Designing a minibinder against a DUF370 protein

The target was a DUF370 domain-containing protein from Bacillota.

Target sequence: MFLHLGNDKLVPLREVIALFDLTETNAALNNDFLQMAKEAGFMIELTDEPVSCVITDKTIYLSPVSCGTLKARAEKRSWGM

Starting binder sequence: PPPFRALGFESREELLAWIREHPSEEAYREAMEDFRRLFAEAEGDPARQPEVFGALVDFMKAWREVMRELAQ

Folding the sequences together gives this model.
């Protein structure tokens, strides 16, 4: 079972810990924590203009796919099993 | 309270020592399950979500540090 993050990236759905919507509220606060993860070397940026953050057990992805779309994909695949 | 206290650790040094004694994928997975729960509990709390995120990154840094030491 995989979640498609955009830019041809698939991650195992079971490894996904959390999904964040980067467009929803205080982007400055999210930028502080995103910078911390980037400096620590745990981040992969799939795009220059991300709208969501996908946290997995190994890697934090910045994704061009909306958080709402990712949630729908995850729920459909979970229920389709 | 800091998220890694919910895991039973009082300091970074205590966390590092525990990882050195339990460097298994199962122990890492159990910690990730605790973080999944903490993120779910922080849903809709803009002050709490950044704290959980920071604690996760700190935990991942500690894990990587020990794994590098053990690989040498």
């Amino acid at each position: 079972m995989f979640l498609h993050l955009g830019n041809d990236k698939l991650v195992p759905l079971r490894e996904v810990i959390a999904l964040f919507d980067l467009t929803e509220t205080n982007a400055a606060l999210n930028n502080d924590f995103l910078q911390m993860a980037k400096e620590a070397g745990f981040m992969i940026e799939l795009t220059d203009e991300p709208v969501s953050c996908v946290i997995t057990d190994k890697t934090i992805y910045l994704s061009p796919v909306s958080c709402g779309t990712l949630k729908a994909r995850a729920e459909k695949r979970s229920w389709g099993m | 309270p800091p998220p890694f206290r919910a895991l039973g650790f009082e300091s970074r040094e205590e966390l590092l020592a525990w990882i050195r004694e339990h460097p298994s994928e199962e122990a890492y997975r159990e910690a990730m399950e605790d973080f999944r729960r903490l993120f779910a509990e922080a849903e809709g709390d803009p002050a709490r979500q950044p704290e959980v995120f920071g604690a996760l990154v700190d935990f991942m840094k500690a894990w990587r540090e020990v794994m590098r030491e053990l690989a040498q």

All structures and binding outcomes here were predicted from models, and none was measured.

Trial 1 made the substitutions Phe35Tyr and Met60Val in the starting binder, and the predicted effect was negative. Phe35 had only grazed the target's Ile17, while Met60 had rested against its Phe42. The variant could not be placed reliably on the target. Short, branched valine may have lacked methionine's reach, but neither substitution was tested alone.

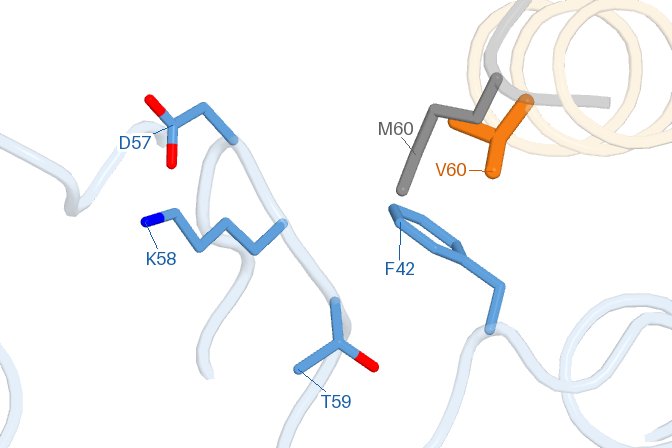
Met60Val near target Phe42, Asp57, Lys58 and Thr59, with the old side chain in gray, the new one in orange and target residues in blue. Dashes in these pictures mark polar contacts in a single prediction; only those that persist from model to model count as bonds in the text.

Trial 2 paired Tyr28Phe with Arg36Ile, and predicted affinity was lower. Both original residues, in the binder's third helix, had formed hydrogen bonds to the target's backbone: Tyr28 at Asp57, and Arg36 at Arg14 and Val16. Neither replacement side chain can make such bonds, which may explain why no dependable binding position emerged.

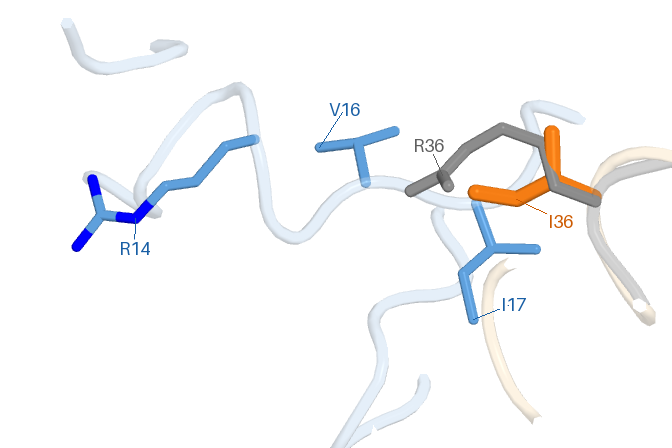
Arg36Ile, laid onto the earlier pose, beside target Arg14, Val16 and Ile17.

Phe39Trp and Met60Leu, in trial 3, had a negative predicted effect. Phe39 had occupied a hydrophobic patch formed by the target's Ile17, Ala18, Phe20 and Ile55. Tryptophan could have crowded it, or leucine could have suited target Phe42 less well than Met60 did. With the variant's placement uncertain, both remained guesses.

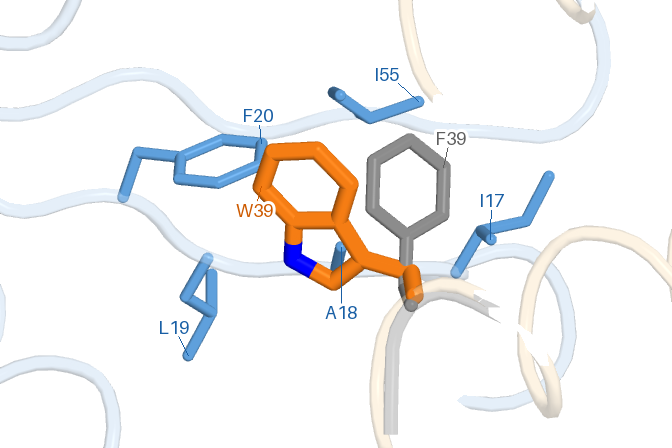
Phe39Trp, laid onto the earlier pose, among target Ile17, Ala18, Phe20 and Ile55.

Trial 4 combined Arg36Tyr, Gln49Glu and Leu56Arg, and predicted affinity fell. Besides replacing the arginine that bonded to the target's backbone, it put charges where Gln49 had touched target Phe20 and Leu56 had touched target Ile55. Charged groups are costly to bury against nonpolar surfaces, although the model gave no trustworthy complex in which to check this.

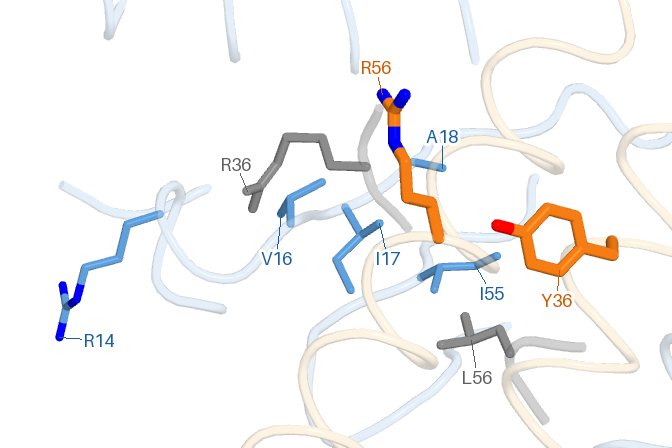
Arg36Tyr and Leu56Arg, laid onto the earlier pose, near target Arg14, Val16, Ile17 and Ile55.

For trial 5, with Phe39Met, Gly54Trp and Arg64Ile, the predicted effect was negative. Methionine replaced the ring on the target's Ile17 and Phe20 patch, and a bulky tryptophan appeared where Gly54 had skimmed target Phe33. Arg64 had lain against target Phe42 and bonded to the backbone of target Ala40, a bond isoleucine cannot make. The binding position was unresolved, and no single substitution could be blamed.

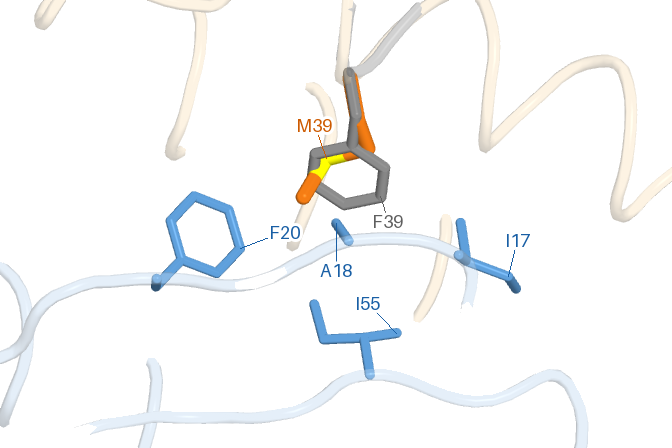
Phe39Met, laid onto the earlier pose, with target Ile17, Ala18, Phe20 and Ile55.

Trial 6 introduced Phe53Trp and Val57Thr into the fourth helix, giving lower predicted affinity. Phe53 had nestled against the target's Phe33, Ile55 and Ile60, and Val57 against its Met36 and Ala37. A larger ring and a polar hydroxyl might each have fitted these greasy surfaces poorly. The variant had no reliable placement, and the starting design remained the baseline.

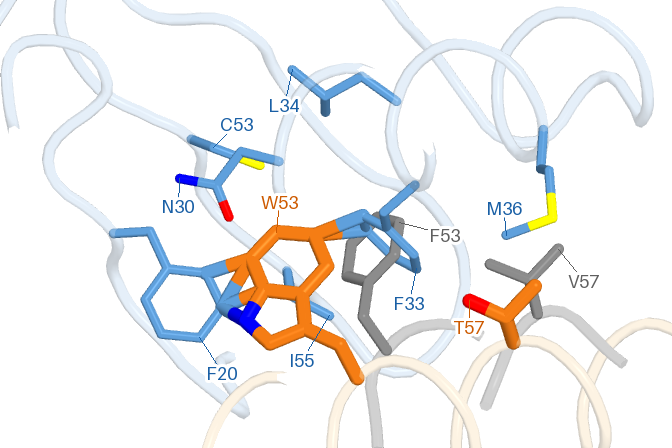
Phe53Trp and Val57Thr near target Phe20, Phe33, Met36 and Ile55.

Trial 7 made the single substitution Phe53Leu, and predicted affinity was much higher. Leucine kept the contacts with the target's Phe33 and Ile55, gave up its Ile60, and reached its Phe20 and Asn30 as the binder shifted position. A smaller, nonaromatic side chain probably let the helix settle more comfortably into this hydrophobic site. This design became the baseline.

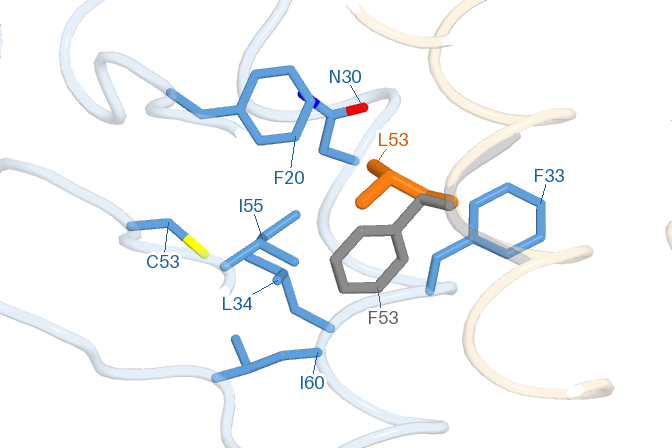
Phe53Leu among target Phe20, Asn30, Phe33, Ile55 and Ile60.

Pro50Gly and Gly54Ala came together in trial 8, with a positive predicted effect. Pro50 had leaned on the target's Phe33, whereas glycine only brushed its Ala28. Ala54 kept a light touch on target Phe33 and added one on Met36. Elsewhere, binder Arg36 gained a hydrogen bond to the backbone of target Glu15 and a salt bridge with target Asp57, and binder Pro46 met target Ala27. Alanine favors a helix more than glycine does, and removing proline may have eased the fit, but their contributions were not separated. Both were carried into the baseline.

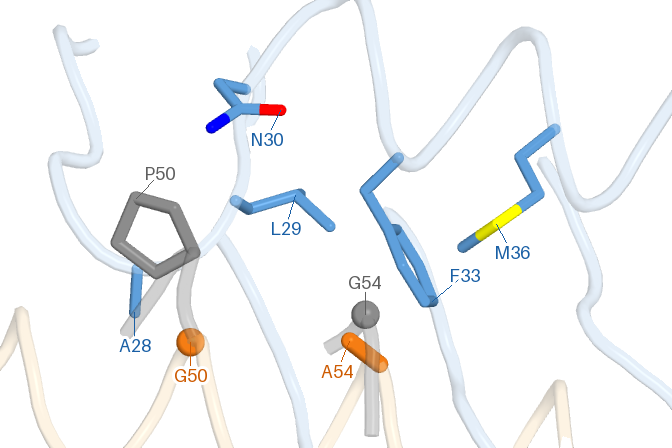
Pro50Gly and Gly54Ala beside target Ala28, Phe33 and Met36.

In trial 9, Leu56Tyr and Arg64Gln left predicted affinity much lower. Leu56 had sat against the target's Ile17, while tyrosine lay against its Ile55 and Ile60 and bonded to its Thr56 backbone. Gln64 stayed on target Phe42 but lost the bond to Ala40. The contacts just gained by binder Arg36 and Pro46 disappeared, although binder Met32 and Gln49 picked up target Ile17 and Phe20, respectively. The new hydrogen bond apparently did not make up for the rearrangement.

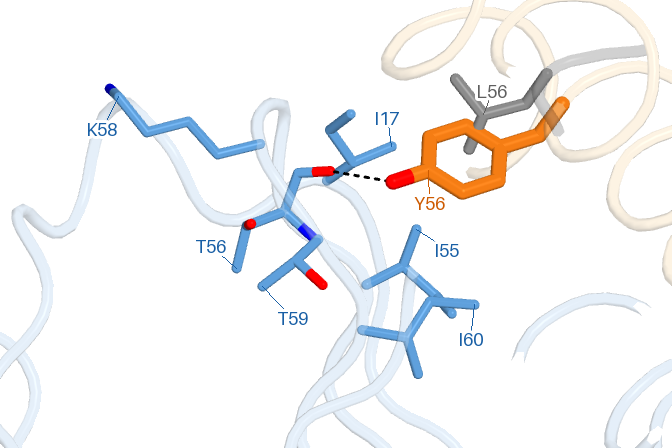
Leu56Tyr with target Ile17, Ile55, Thr56 and Ile60.

Trial 10 tested Arg36Gln alone, and its predicted effect was negative. Glutamine still bonded to the target's backbone at Arg14 and Val16 and still touched its Ile17. It lost the contacts with target Glu15 and the salt bridge to target Asp57. Arginine's length and positive charge therefore seemed to add something that a neutral hydrogen bond donor could not.

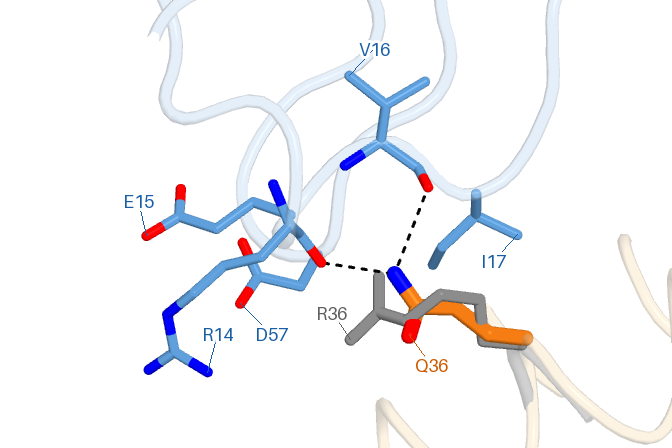
Arg36Gln beside target Arg14, Glu15, Val16, Ile17 and Asp57.

With Ser24Arg in trial 11, predicted affinity dropped. Neither residue at this binder loop position made lasting contact with the target. Yet the distant changes of trial 9 recurred, including the loss of the salt bridge between binder Arg36 and target Asp57. Serine may have helped to start the third helix, but local contacts did not explain the result.

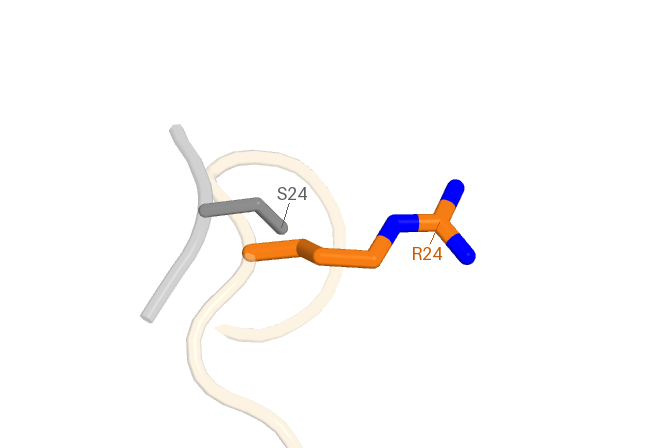
Ser24Arg, with no target residue close enough to be drawn.

Trial 12 brought in Gln49Tyr and Leu53Lys, and the predicted effect was strongly negative. Gln49 had barely reached the target's Ala28, whereas Leu53 had been seated among its Phe20, Phe33 and Ile55. The model could not place the variant with confidence. A lysine charge in that hydrophobic site was a plausible cause, though the tyrosine could have contributed.

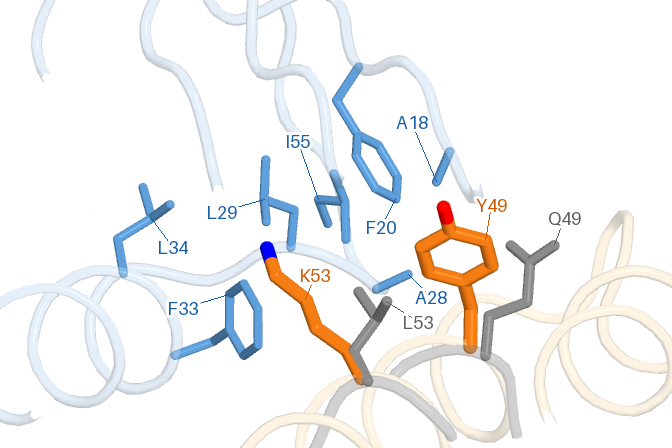
Leu53Lys and Gln49Tyr, laid onto the earlier pose, near target Phe20, Ala28, Phe33 and Ile55.

Arg64Gly, in trial 13, lowered predicted affinity. Arginine had bonded to the target's Ala40 backbone and rested on its Phe42, and glycine kept neither contact. The cost could have come from the missing side chain, from glycine's tendency to loosen a helix, or from both.

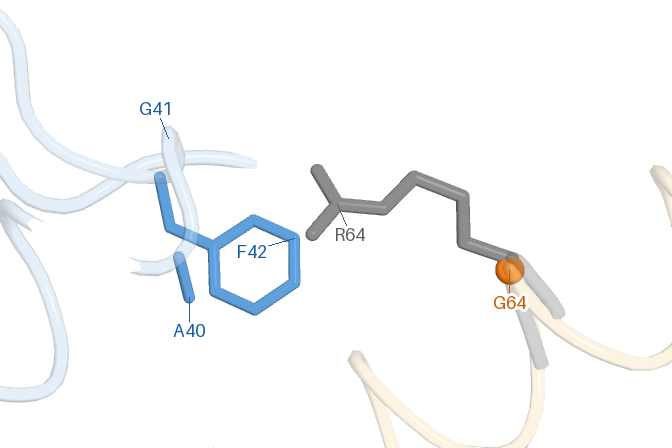
Arg64Gly next to target Ala40, Gly41 and Phe42.

Trial 14 combined Phe39Tyr, Leu53Phe and Lys61Leu, and predicted affinity fell sharply. The binder adopted a different pose. Position 39 left the target's Ile17, Ala18 and Phe20 for its Ala40 and Phe42, while position 61 moved from Ala40 and Phe42 to Phe20. Phe53 landed by the target's Phe42, Asp57, Lys58 and Ile60. Restoring phenylalanine there may have contributed, given trial 7, but the new contacts reflected a wholesale move more than any one side chain's preference.

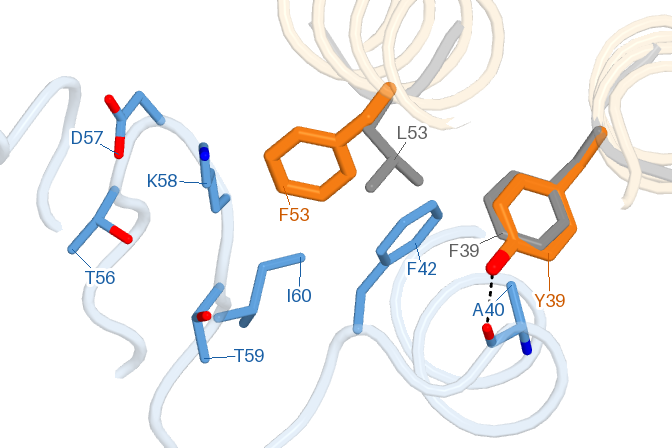
Leu53Phe and Phe39Tyr, with the old binder laid onto the new pose, near target Ala40, Phe42, Asp57, Lys58 and Ile60.

Trial 15 made Asp58Glu, and predicted affinity was essentially unchanged. Aspartate had made no persistent contact, and the longer glutamate just grazed the target's Met36. Keeping the same charge at the interface's edge seemed to matter little, and the baseline stayed as it was.

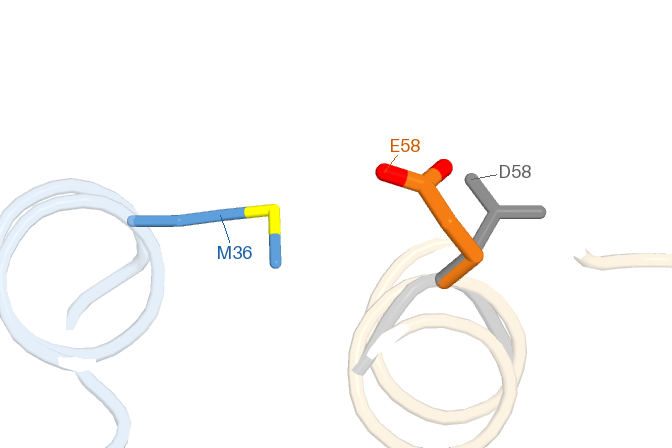
Asp58Glu near target Met36.

Phe39Met, Met60Trp and Arg64Lys made up trial 16, and the predicted effect was positive. Met60 had touched the target's Phe42 and Lys58. Tryptophan kept these, spread across target Asp57, Thr59 and Ile60, and hydrogen bonded to the Asp57 backbone. Met39 held on to target Ile17 and Phe20 but not Ala18, while Lys64 lost the bond to target Ala40 and only skimmed Ala40 and Phe42. Binder Leu53 also gained target Ala28, and binder Val57 lost target Phe42. Tryptophan's broad ring and hydrogen bonding NH offered the likeliest explanation, although no variant isolated it. All three substitutions joined the baseline, including Phe39Met, which had been in a losing combination in trial 5.

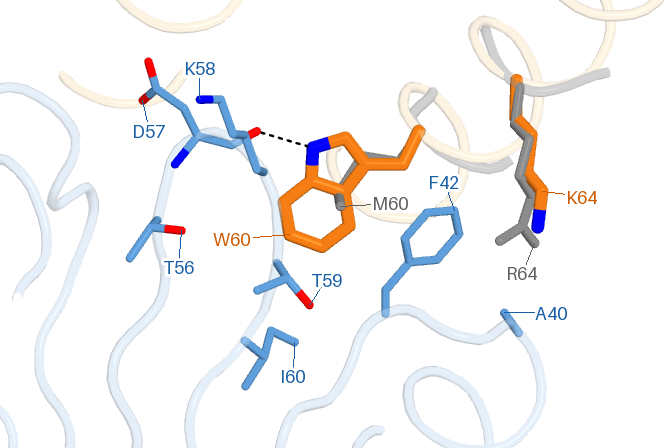
Met60Trp and Arg64Lys with target Ala40, Phe42, Asp57, Lys58, Thr59 and Ile60.

Trial 17 paired Tyr28Asn with Leu53Arg, and predicted affinity was far lower. Tyr28 had lain against the target's Asp57 and bonded to its backbone, but the shorter asparagine made no lasting contact. Arg53 still touched the target's Phe20, Phe33 and Ile55, though no longer Ala28. Binder Met39 lost target Phe20, while binder Lys64 settled onto target Phe42. Both the lost tyrosine bond and a charge among hydrophobic residues could have been costly.

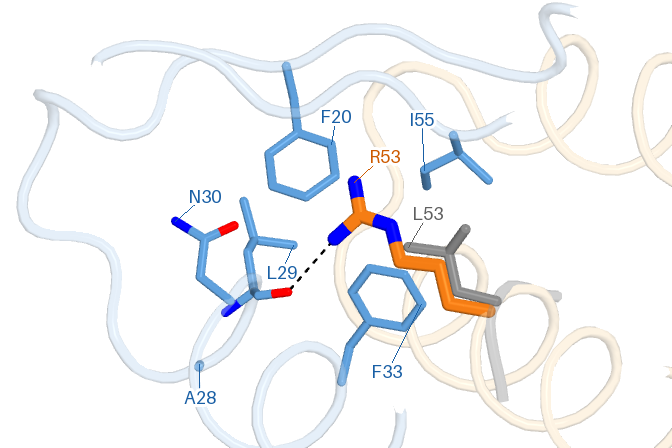
Leu53Arg among target Phe20, Ala28, Phe33 and Ile55.

The best design overall came from trial 16 and carried Phe39Met, Pro50Gly, Phe53Leu, Gly54Ala, Met60Trp and Arg64Lys. Its interface was modeled with confidence, and its predicted affinity was much higher than that of the starting design.

Final binder sequence: PPPFRALGFESREELLAWIREHPSEEAYREAMEDFRRLMAEAEGDPARQGEVLAALVDFWKAWKEVMRELAQ

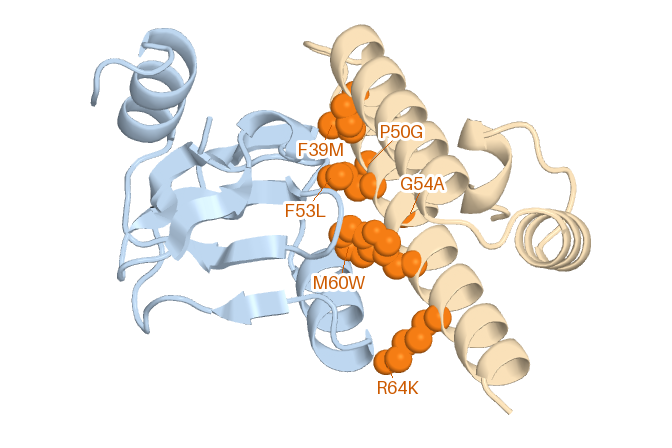
The whole final complex, with the target in pale blue, the binder in pale orange and side chains that differ from the start as orange spheres.

The predictions favored a well-fitted hydrophobic core bordered by hydrogen bonds to the target's backbone. The clearest preference was at binder position 53, where leucine suited the target's Phe20, Phe33 and Ile55 far better than phenylalanine. Around it, the best design placed Met39 and Leu56 on target Ile17, and Val57 on target Phe33 and Met36. Position 60 accommodated a large tryptophan that spanned target Phe42 and Asp57 through Ile60, with binder Lys61 also resting on Phe42.

Along the polar border, the predictions favored keeping Arg36, which bonded to the target's backbone around Arg14 and Glu15 and paired with its Asp57. They were also consistent with keeping Tyr28, long enough to reach the Asp57 backbone, although it was never changed alone. Glycine at binder position 64 and arginine at 24 each lowered predicted affinity and were best avoided. Charged or aromatic replacements at 53 and 56, and valine or leucine at 60, appeared only in losing combinations, so they warranted caution on less direct evidence.